The target is the addiction module toxin RelE from Candidatus Pacearchaeota.

Target sequence: MSHKVIWSKKSLDFLNKLEPFVSKRIVKYVREFSENPRAREFKRLKGESAFRLRAGNYRIIFDFDSKNQQIQIIGIGHRKNIYK

Starting binder sequence: NKQDEKDEKILEKALDLGGKYFDKVEDAMEAGDTETVEKYFKKILKVEKKVIKKLGKKKLSKSIKKVLKVVIKEFQIMKEMSKKLLKKLAKKQ

This is the structural model for those sequences.
Amino acid sequence: MSHKVIWSKKSLDFLNKLEPFVSKRIVKYVREFSENPRAREFKRLKGESAFRLRAGNYRIIFDFDSKNQQIQIIGIGHRKNIYK
Amino acid sequence: NKQDEKDEKILEKALDLGGKYFDKVEDAMEAGDTETVEKYFKKILKVEKKVIKKLGKKKLSKSIKKVLKVVIKEFQIMKEMSKKLLKKLAKKQ
Repeated sequence: MSHKVIWSKKSLDFLNKLEPFVSKRIVKYVREFSENPRAREFKRLKGESAFRLRAGNYRIIFDFDSKNQQIQIIGIGHRKNIYK
Repeated sequence: NKQDEKDEKILEKALDLGGKYFDKVEDAMEAGDTETVEKYFKKILKVEKKVIKKLGKKKLSKSIKKVLKVVIKEFQIMKEMSKKLLKKLAKKQ
């Protein structure tokens, strides 16, 4: 089942700061996930409704909007920023 | 060109594999498993060395040189993070 991907302004701003090789790969990971969610591992964030998808050195935070059959990308971060 | 496609695929696979190995480093850190952190840190080093060896002797296009620099930067970050995690584990004794 394919889902429409909706990118938050925050996530788009993050992508625009990345080298094209990196940003293209993140978009590819998300597109592939939206087309076949079972092909990639993701985790629910503890104590939250949001999920985390691992995409190389990046983490993609998203919600599943079943009402509109959408995957809403709410944030993207580099794994280095987890260990501040 | 076809050579650029092959070179880029090598770089994509290396970054994907390095990232998967670092996922193992992160999981081992949460478990306090120093031996496994060290194991996968070494695997990350080997992946970087292999890609540099494989592409370092080739005539690379300008675009592939840019991608290679990006990939090396990402590996440097993973190596620095692995070293920080190992230091944290050593402090716990």

All structures and binding effects described here are computed predictions, and none has been measured.

Problem: Met78, in the binder's third helix, rests against the target's Asn57. What does the substitution Met78 to Gly do?

Solution: Predicted binding is essentially unchanged, so the starting design remains the current lead. Gly78 makes no lasting contact, while the binder's Leu15 and Glu74 pick up the target's Phe21 and Tyr58, respectively. The methionine seems dispensable.

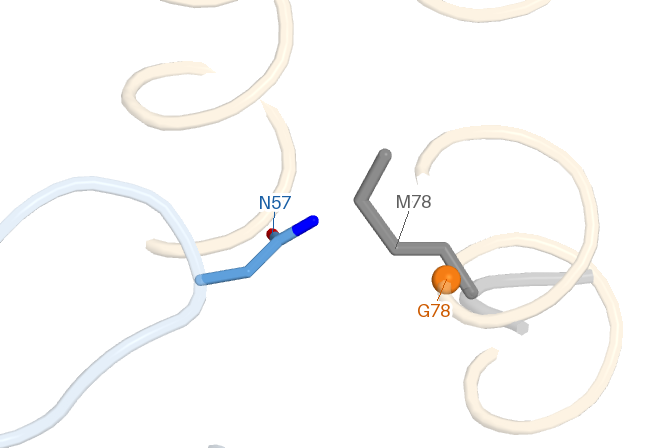
Met78 to Gly beside the target's Asn57, with the old side chain in gray, the new in orange and target residues in blue. Only one of the repeated predictions is pictured each time, with dashes for its possible hydrogen bonds; the text goes by what most predictions agree on, which may be fewer bonds.

Problem: In the same helix, Val67 packs against the target's Phe21, and Glu74 hydrogen-bonds to its Asn57 and His78. What follows from Val67 to Gly with Glu74 to Tyr?

Solution: Predicted binding is far weaker, and the pair is dropped. No reliable binding arrangement emerges. Glycine removes a nonpolar side chain and tends to loosen helices, while tyrosine may crowd a polar site; either could be responsible.

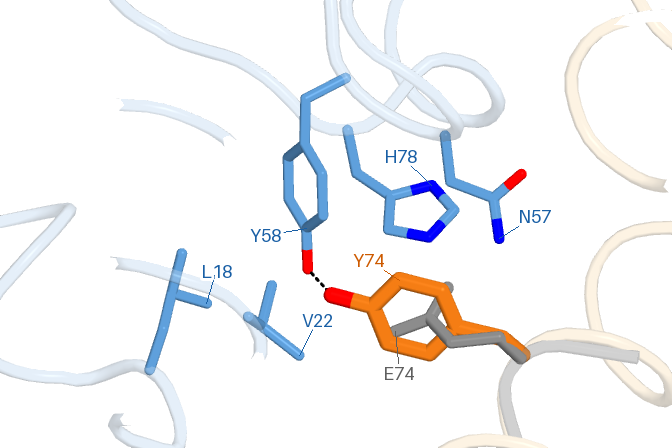
Glu74 to Tyr, with the target's Leu18, Val22, Asn57, Tyr58 and His78.

Problem: Farther along that helix, Met81 lies against the target's Arg79, Lys80 and Tyr83. How does Met81 to Gln fare?

Solution: Predicted binding stays about level, and the current lead stands. Gln81 still meets the target's Lys80 and Tyr83 but not Arg79, and polar contacts shift elsewhere. Glutamine's similar length probably lets it cover much of the same surface.

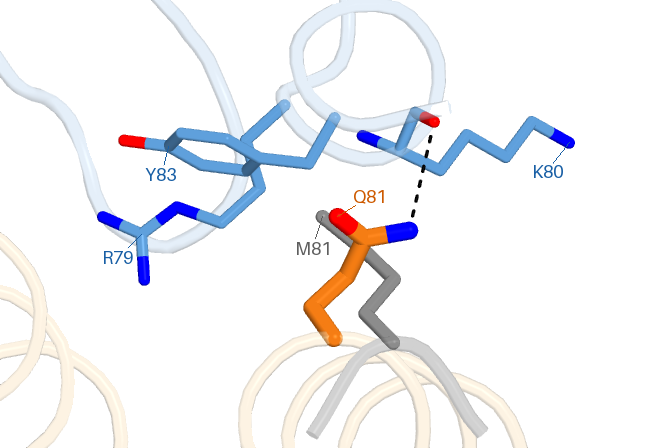
Met81 to Gln, with the target's Arg79, Lys80 and Tyr83.

Problem: In the binder's first helix, Glu12 touches the target's Phe21 and forms a salt bridge with Arg25. Glu26 bridges to the target's Arg54, Arg59 and Arg79, and both packs against and hydrogen-bonds to Tyr83. What comes of Glu12 to Leu with Glu26 to Pro?

Solution: The pair weakens predicted binding and is set aside. The binder's placement becomes uncertain. Proline could distort the helix while removing an acid from an arginine cluster, but its effect cannot be separated from leucine's.

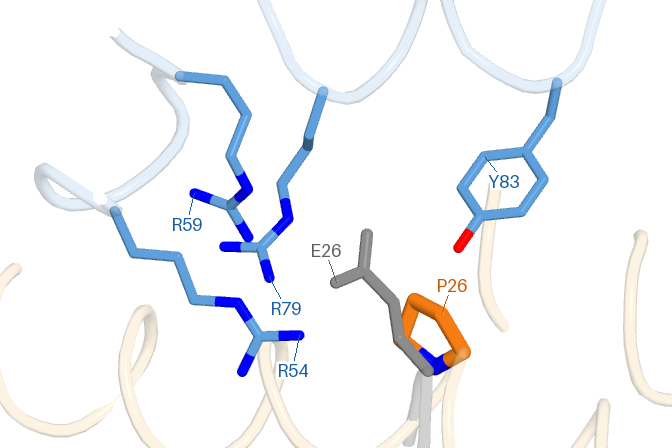
Glu26 to Pro, with the variant laid onto the earlier design's pose beside the target's Arg54, Arg59, Arg79 and Tyr83.

Problem: The binder's Glu12 sits against the target's Phe21 and pairs with Arg25. What happens with Glu12 to Asn alone?

Solution: Predicted binding is stronger, and this variant becomes the current lead. Asn12 keeps the Phe21 contact and replaces the salt bridge with hydrogen bonding to Arg25, including through the backbone. The binder's Leu15 also reaches Phe21. A short polar side chain may allow a closer fit here.

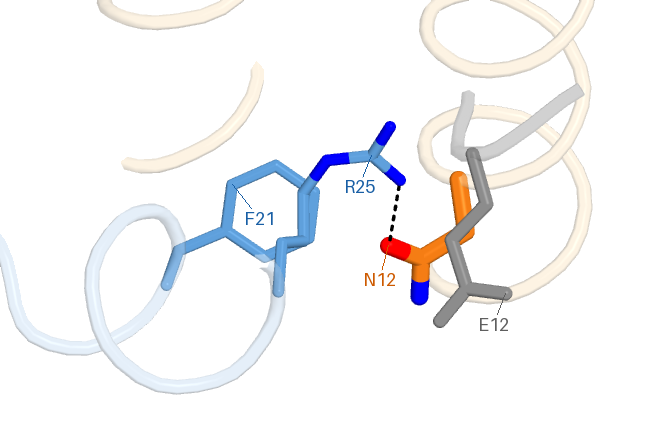
Glu12 to Asn, with the target's Phe21 and Arg25.

Problem: One helical turn away, the binder's Asp16 forms a salt bridge with the target's Arg25 and a hydrogen bond with Tyr29. What is the effect of Asp16 to Leu?

Solution: Weaker predicted binding leaves the current lead in place. Leu16 only grazes Arg25, and the binder's Asn12 loses its backbone hydrogen bond to that arginine. Leucine offers neither charge nor side-chain hydrogen bonding, which likely explains the loss.

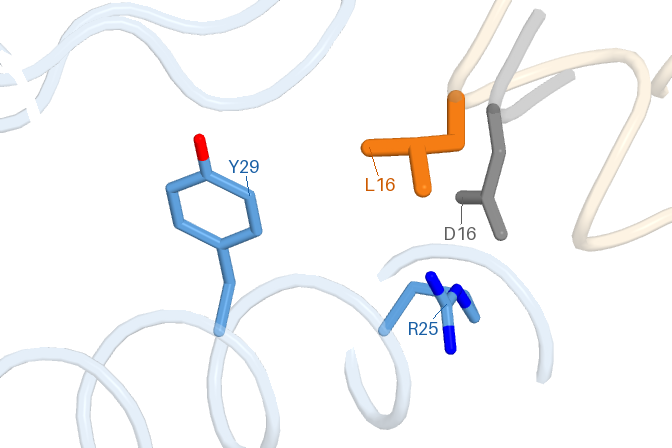
Asp16 to Leu, with the target's Arg25 and Tyr29.

Problem: Asp23, in the first helix, pairs with the target's Arg54 and Arg79, while Met81 touches its Arg79, Lys80 and Tyr83. How does the binder respond to Asp23 to Asn with Met81 to Ile?

Solution: Together they strengthen predicted binding, and both enter the current lead. Asn23 rests against the target's Arg54 and hydrogen-bonds to Arg79, while Ile81 packs against Lys80 and Tyr83. Branched isoleucine may fit that surface better than flexible methionine, though this trial cannot divide the credit.

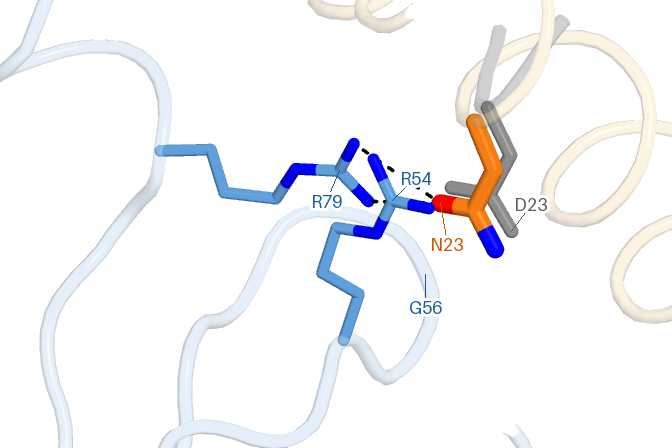
Asp23 to Asn, with the target's Arg54, Gly56 and Arg79.

Problem: In the third helix, Val70 touches the target's Glu19 and Val71 its Phe21. What results from Val70 to Pro with Val71 to Asp?

Solution: Predicted binding becomes much weaker, and neither substitution is kept. The binder docks differently, with Pro70 against the target's Ile6 and Asp71 paired with its Lys4. A disrupted helix, a charge beside the Phe21 ring, or both could disfavor the original arrangement.

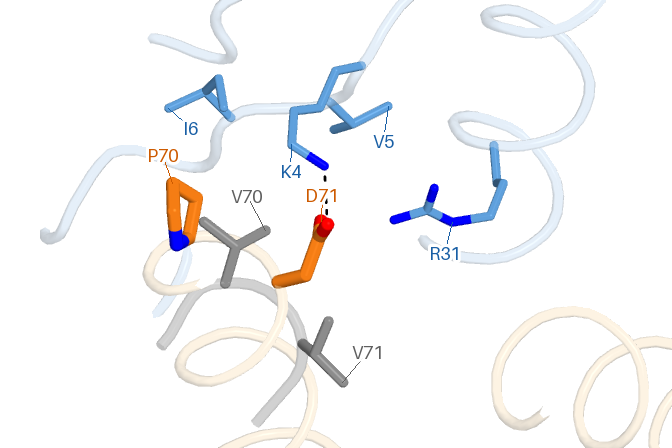
Val70 to Pro and Val71 to Asp, with the old binder laid onto the new pose beside the target's Lys4, Val5, Ile6 and Arg31.

Problem: The binder's Asn23 lies against the target's Arg54 and hydrogen-bonds to Arg79. What does Asn23 to Asp do with Ile81 retained?

Solution: There is little change in predicted binding, so the current lead keeps Asn23. Asp23 restores salt bridges to both arginines without evident benefit. Since either residue serves, Ile81 is the likelier source of the earlier pair's gain.

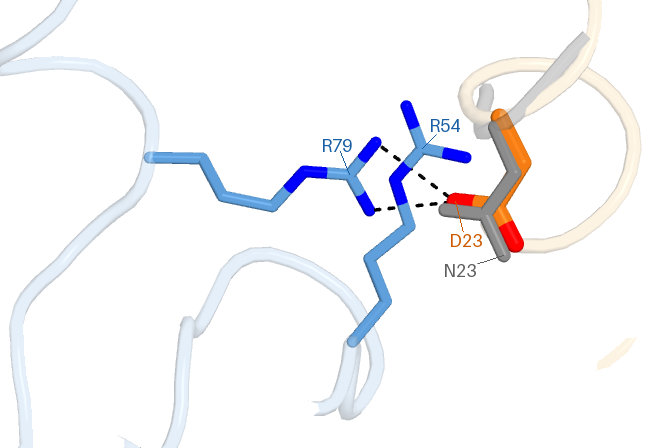
Asn23 to Asp, with the target's Arg54 and Arg79.

Problem: In the first helix, Leu15 packs against the target's Phe21 and Arg25, and Phe22 against its Arg79. How do Leu15 to Asn and Phe22 to Tyr fare together?

Solution: The variant has far weaker predicted binding and is discarded. Tyr22 adds a hydrogen bond to the target's Arg79, but the binder's Asn23 loses its own. Asn15 touches only Arg25, and the binder's Glu8 also leaves Phe21. Lost nonpolar packing or the larger ring could be the cause.

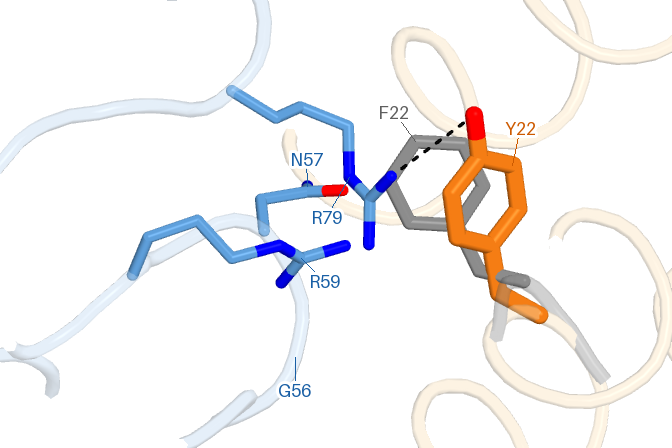
Phe22 to Tyr, with the target's Gly56, Asn57, Arg59 and Arg79.

Problem: With the binder's Phe22 resting on the target's Arg79, what does Phe22 to Leu bring?

Solution: It brings stronger predicted binding, and Leu22 joins the current lead. Leucine still touches Arg79, while the binder's Glu74 gains packing and a hydrogen bond with the target's Tyr58. Although a few contacts lapse elsewhere, the smaller side chain may let the third helix settle better.

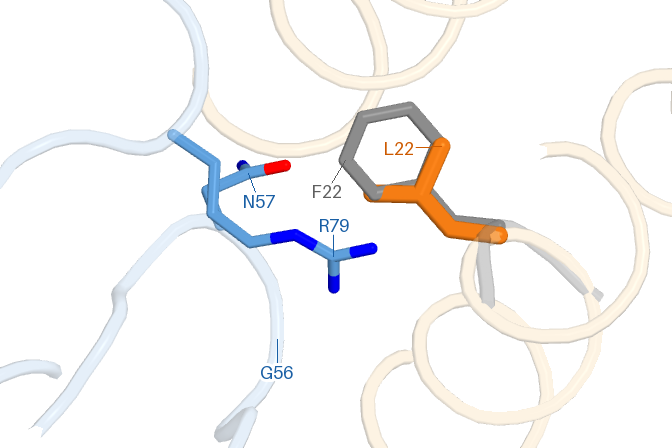
Phe22 to Leu, with the target's Gly56, Asn57 and Arg79.

Problem: The binder's Val70 touches the target's Glu19. What follows from Val70 to His?

Solution: Predicted binding weakens, so valine stays. His70 lies against the target's Phe21 and Val22, while the binder's Val71 loses Phe21 and Glu74 loses both its Val22 contact and its hydrogen bond to Tyr58. The ring appears to displace its neighbors, outweighing polar contacts gained elsewhere.

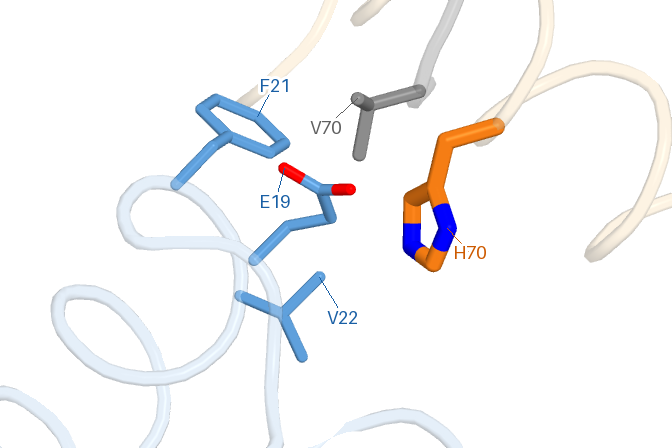
Val70 to His, with the target's Glu19, Phe21 and Val22.

Problem: The binder's Leu22 packs against the target's Arg79. How does Leu22 to Trp compare?

Solution: Tryptophan gives weaker predicted binding and is not adopted. It still touches Arg79, but the binder's Glu74 loses the target's Val22 and Tyr58, despite new salt bridges elsewhere. As with phenylalanine, a bulky ring may keep the third helix from seating well.

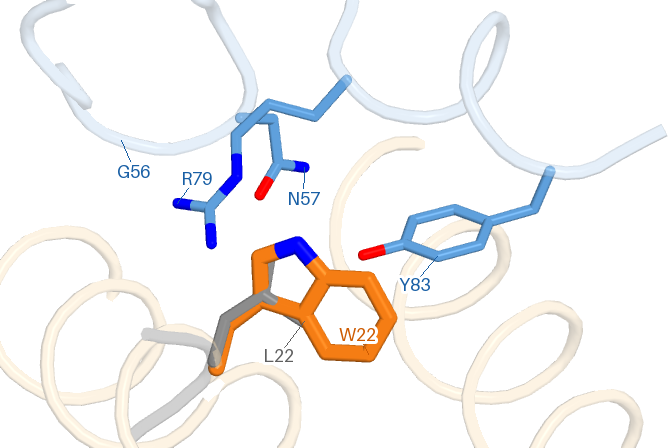
Leu22 to Trp, with the target's Gly56, Asn57, Arg79 and Tyr83.

Problem: Neither Met29 in the first helix nor Lys66 in the third makes lasting contact with the target. What comes of Met29 to Phe with Lys66 to His?

Solution: Predicted binding is much the same, and the current lead is retained. Phe29 reaches the target's Tyr83 and His66 hydrogen-bonds to its Glu19, but the binder's Ile81 loses Tyr83. The new contacts may simply offset what is lost.

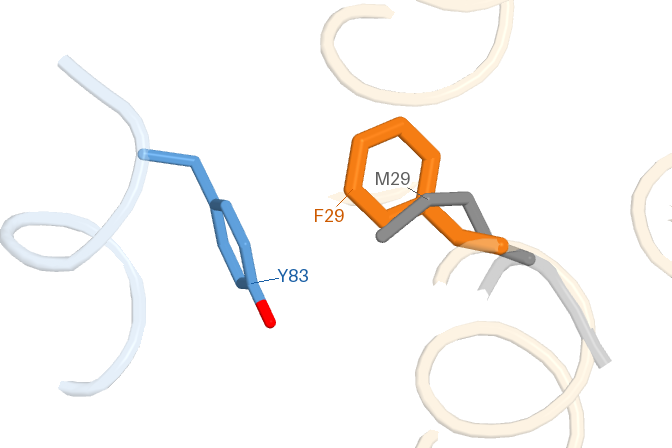
Met29 to Phe, with the target's Tyr83.

Problem: The binder's Val67 touches the target's Phe21, while the binder's Lys83 has no steady partner on the target. What do Val67 to Ile and Lys83 to Glu do?

Solution: They leave predicted binding about where it was and are not carried forward. Ile67 keeps the Phe21 contact, and Glu83 stays out of the interface. A similar nonpolar residue and a charge reversal away from the target both seem tolerated.

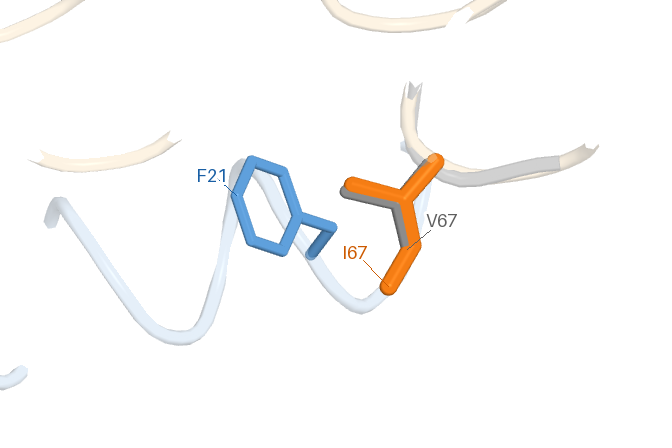
Val67 to Ile, with the target's Phe21.

Problem: The binder's Asn12 touches the target's Phe21 and hydrogen-bonds to Arg25, while Leu22 rests on its Arg79. What happens with Asn12 to Glu and Leu22 to Phe?

Solution: Predicted binding is far weaker, and the current lead holds. Glu12 keeps Phe21 but no longer bonds to the target's Arg25. Phe22 touches Arg79, yet the binder's Glu74 loses the target's Val22 and Tyr58. Both reversals probably contribute, since each undoes a substitution that helped alone.

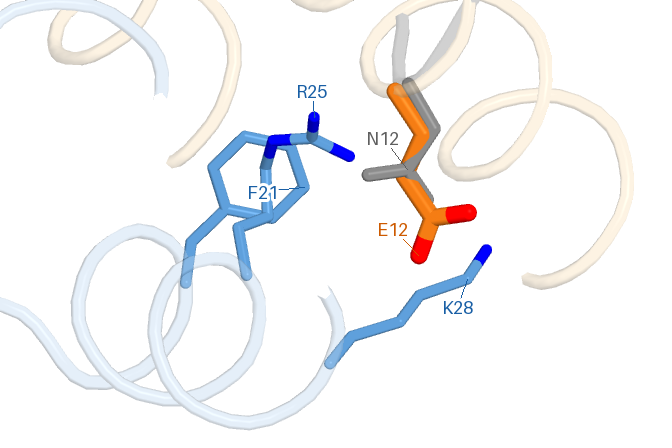
Asn12 to Glu, with the target's Phe21, Arg25 and Lys28.

The best design overall carries Glu12 to Asn, Phe22 to Leu, Asp23 to Asn and Met81 to Ile. Its predicted binding is far stronger than the starting design's, and its interface is modelled with confidence.

Final binder sequence: NKQDEKDEKILNKALDLGGKYLNKVEDAMEAGDTETVEKYFKKILKVEKKVIKKLGKKKLSKSIKKVLKVVIKEFQIMKEISKKLLKKLAKKQ

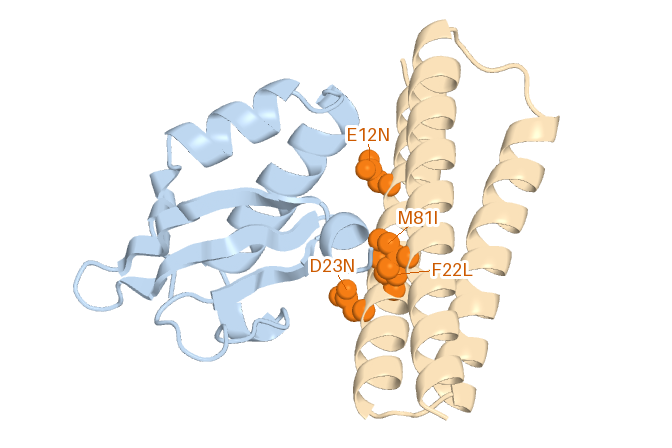
The whole final complex, with the target in pale blue, the binder in pale orange and side chains that differ from the start as orange spheres.

Against this target, the predictions favor a binder that combines compact nonpolar packing with polar partners for arginines. Around the target's Phe21 and Glu19, they favor valine or isoleucine at binder position 67 and valines at 70 and 71. The target's Arg25 is best served by the binder's Asn12 and Asp16, with Leu15 alongside.

At the target's Arg54 and Arg79, the preferred design has leucine at 22, either asparagine or aspartate at 23, and the acidic Glu26 and Asp27, although Glu26 was never varied alone and Asp27 not at all. The binder's Glu74 hydrogen-bonds to the target's Asn57 and Tyr58, and Ile81 covers its Lys80 and Tyr83.

The predictions disfavor aromatic rings at binder position 22, histidine at 70 and leucine at 16. Proline in either contacting helix also looks risky, though it appeared only in paired substitutions. Extra contacts or salt bridges do not by themselves strengthen predicted binding, especially when they displace existing ones.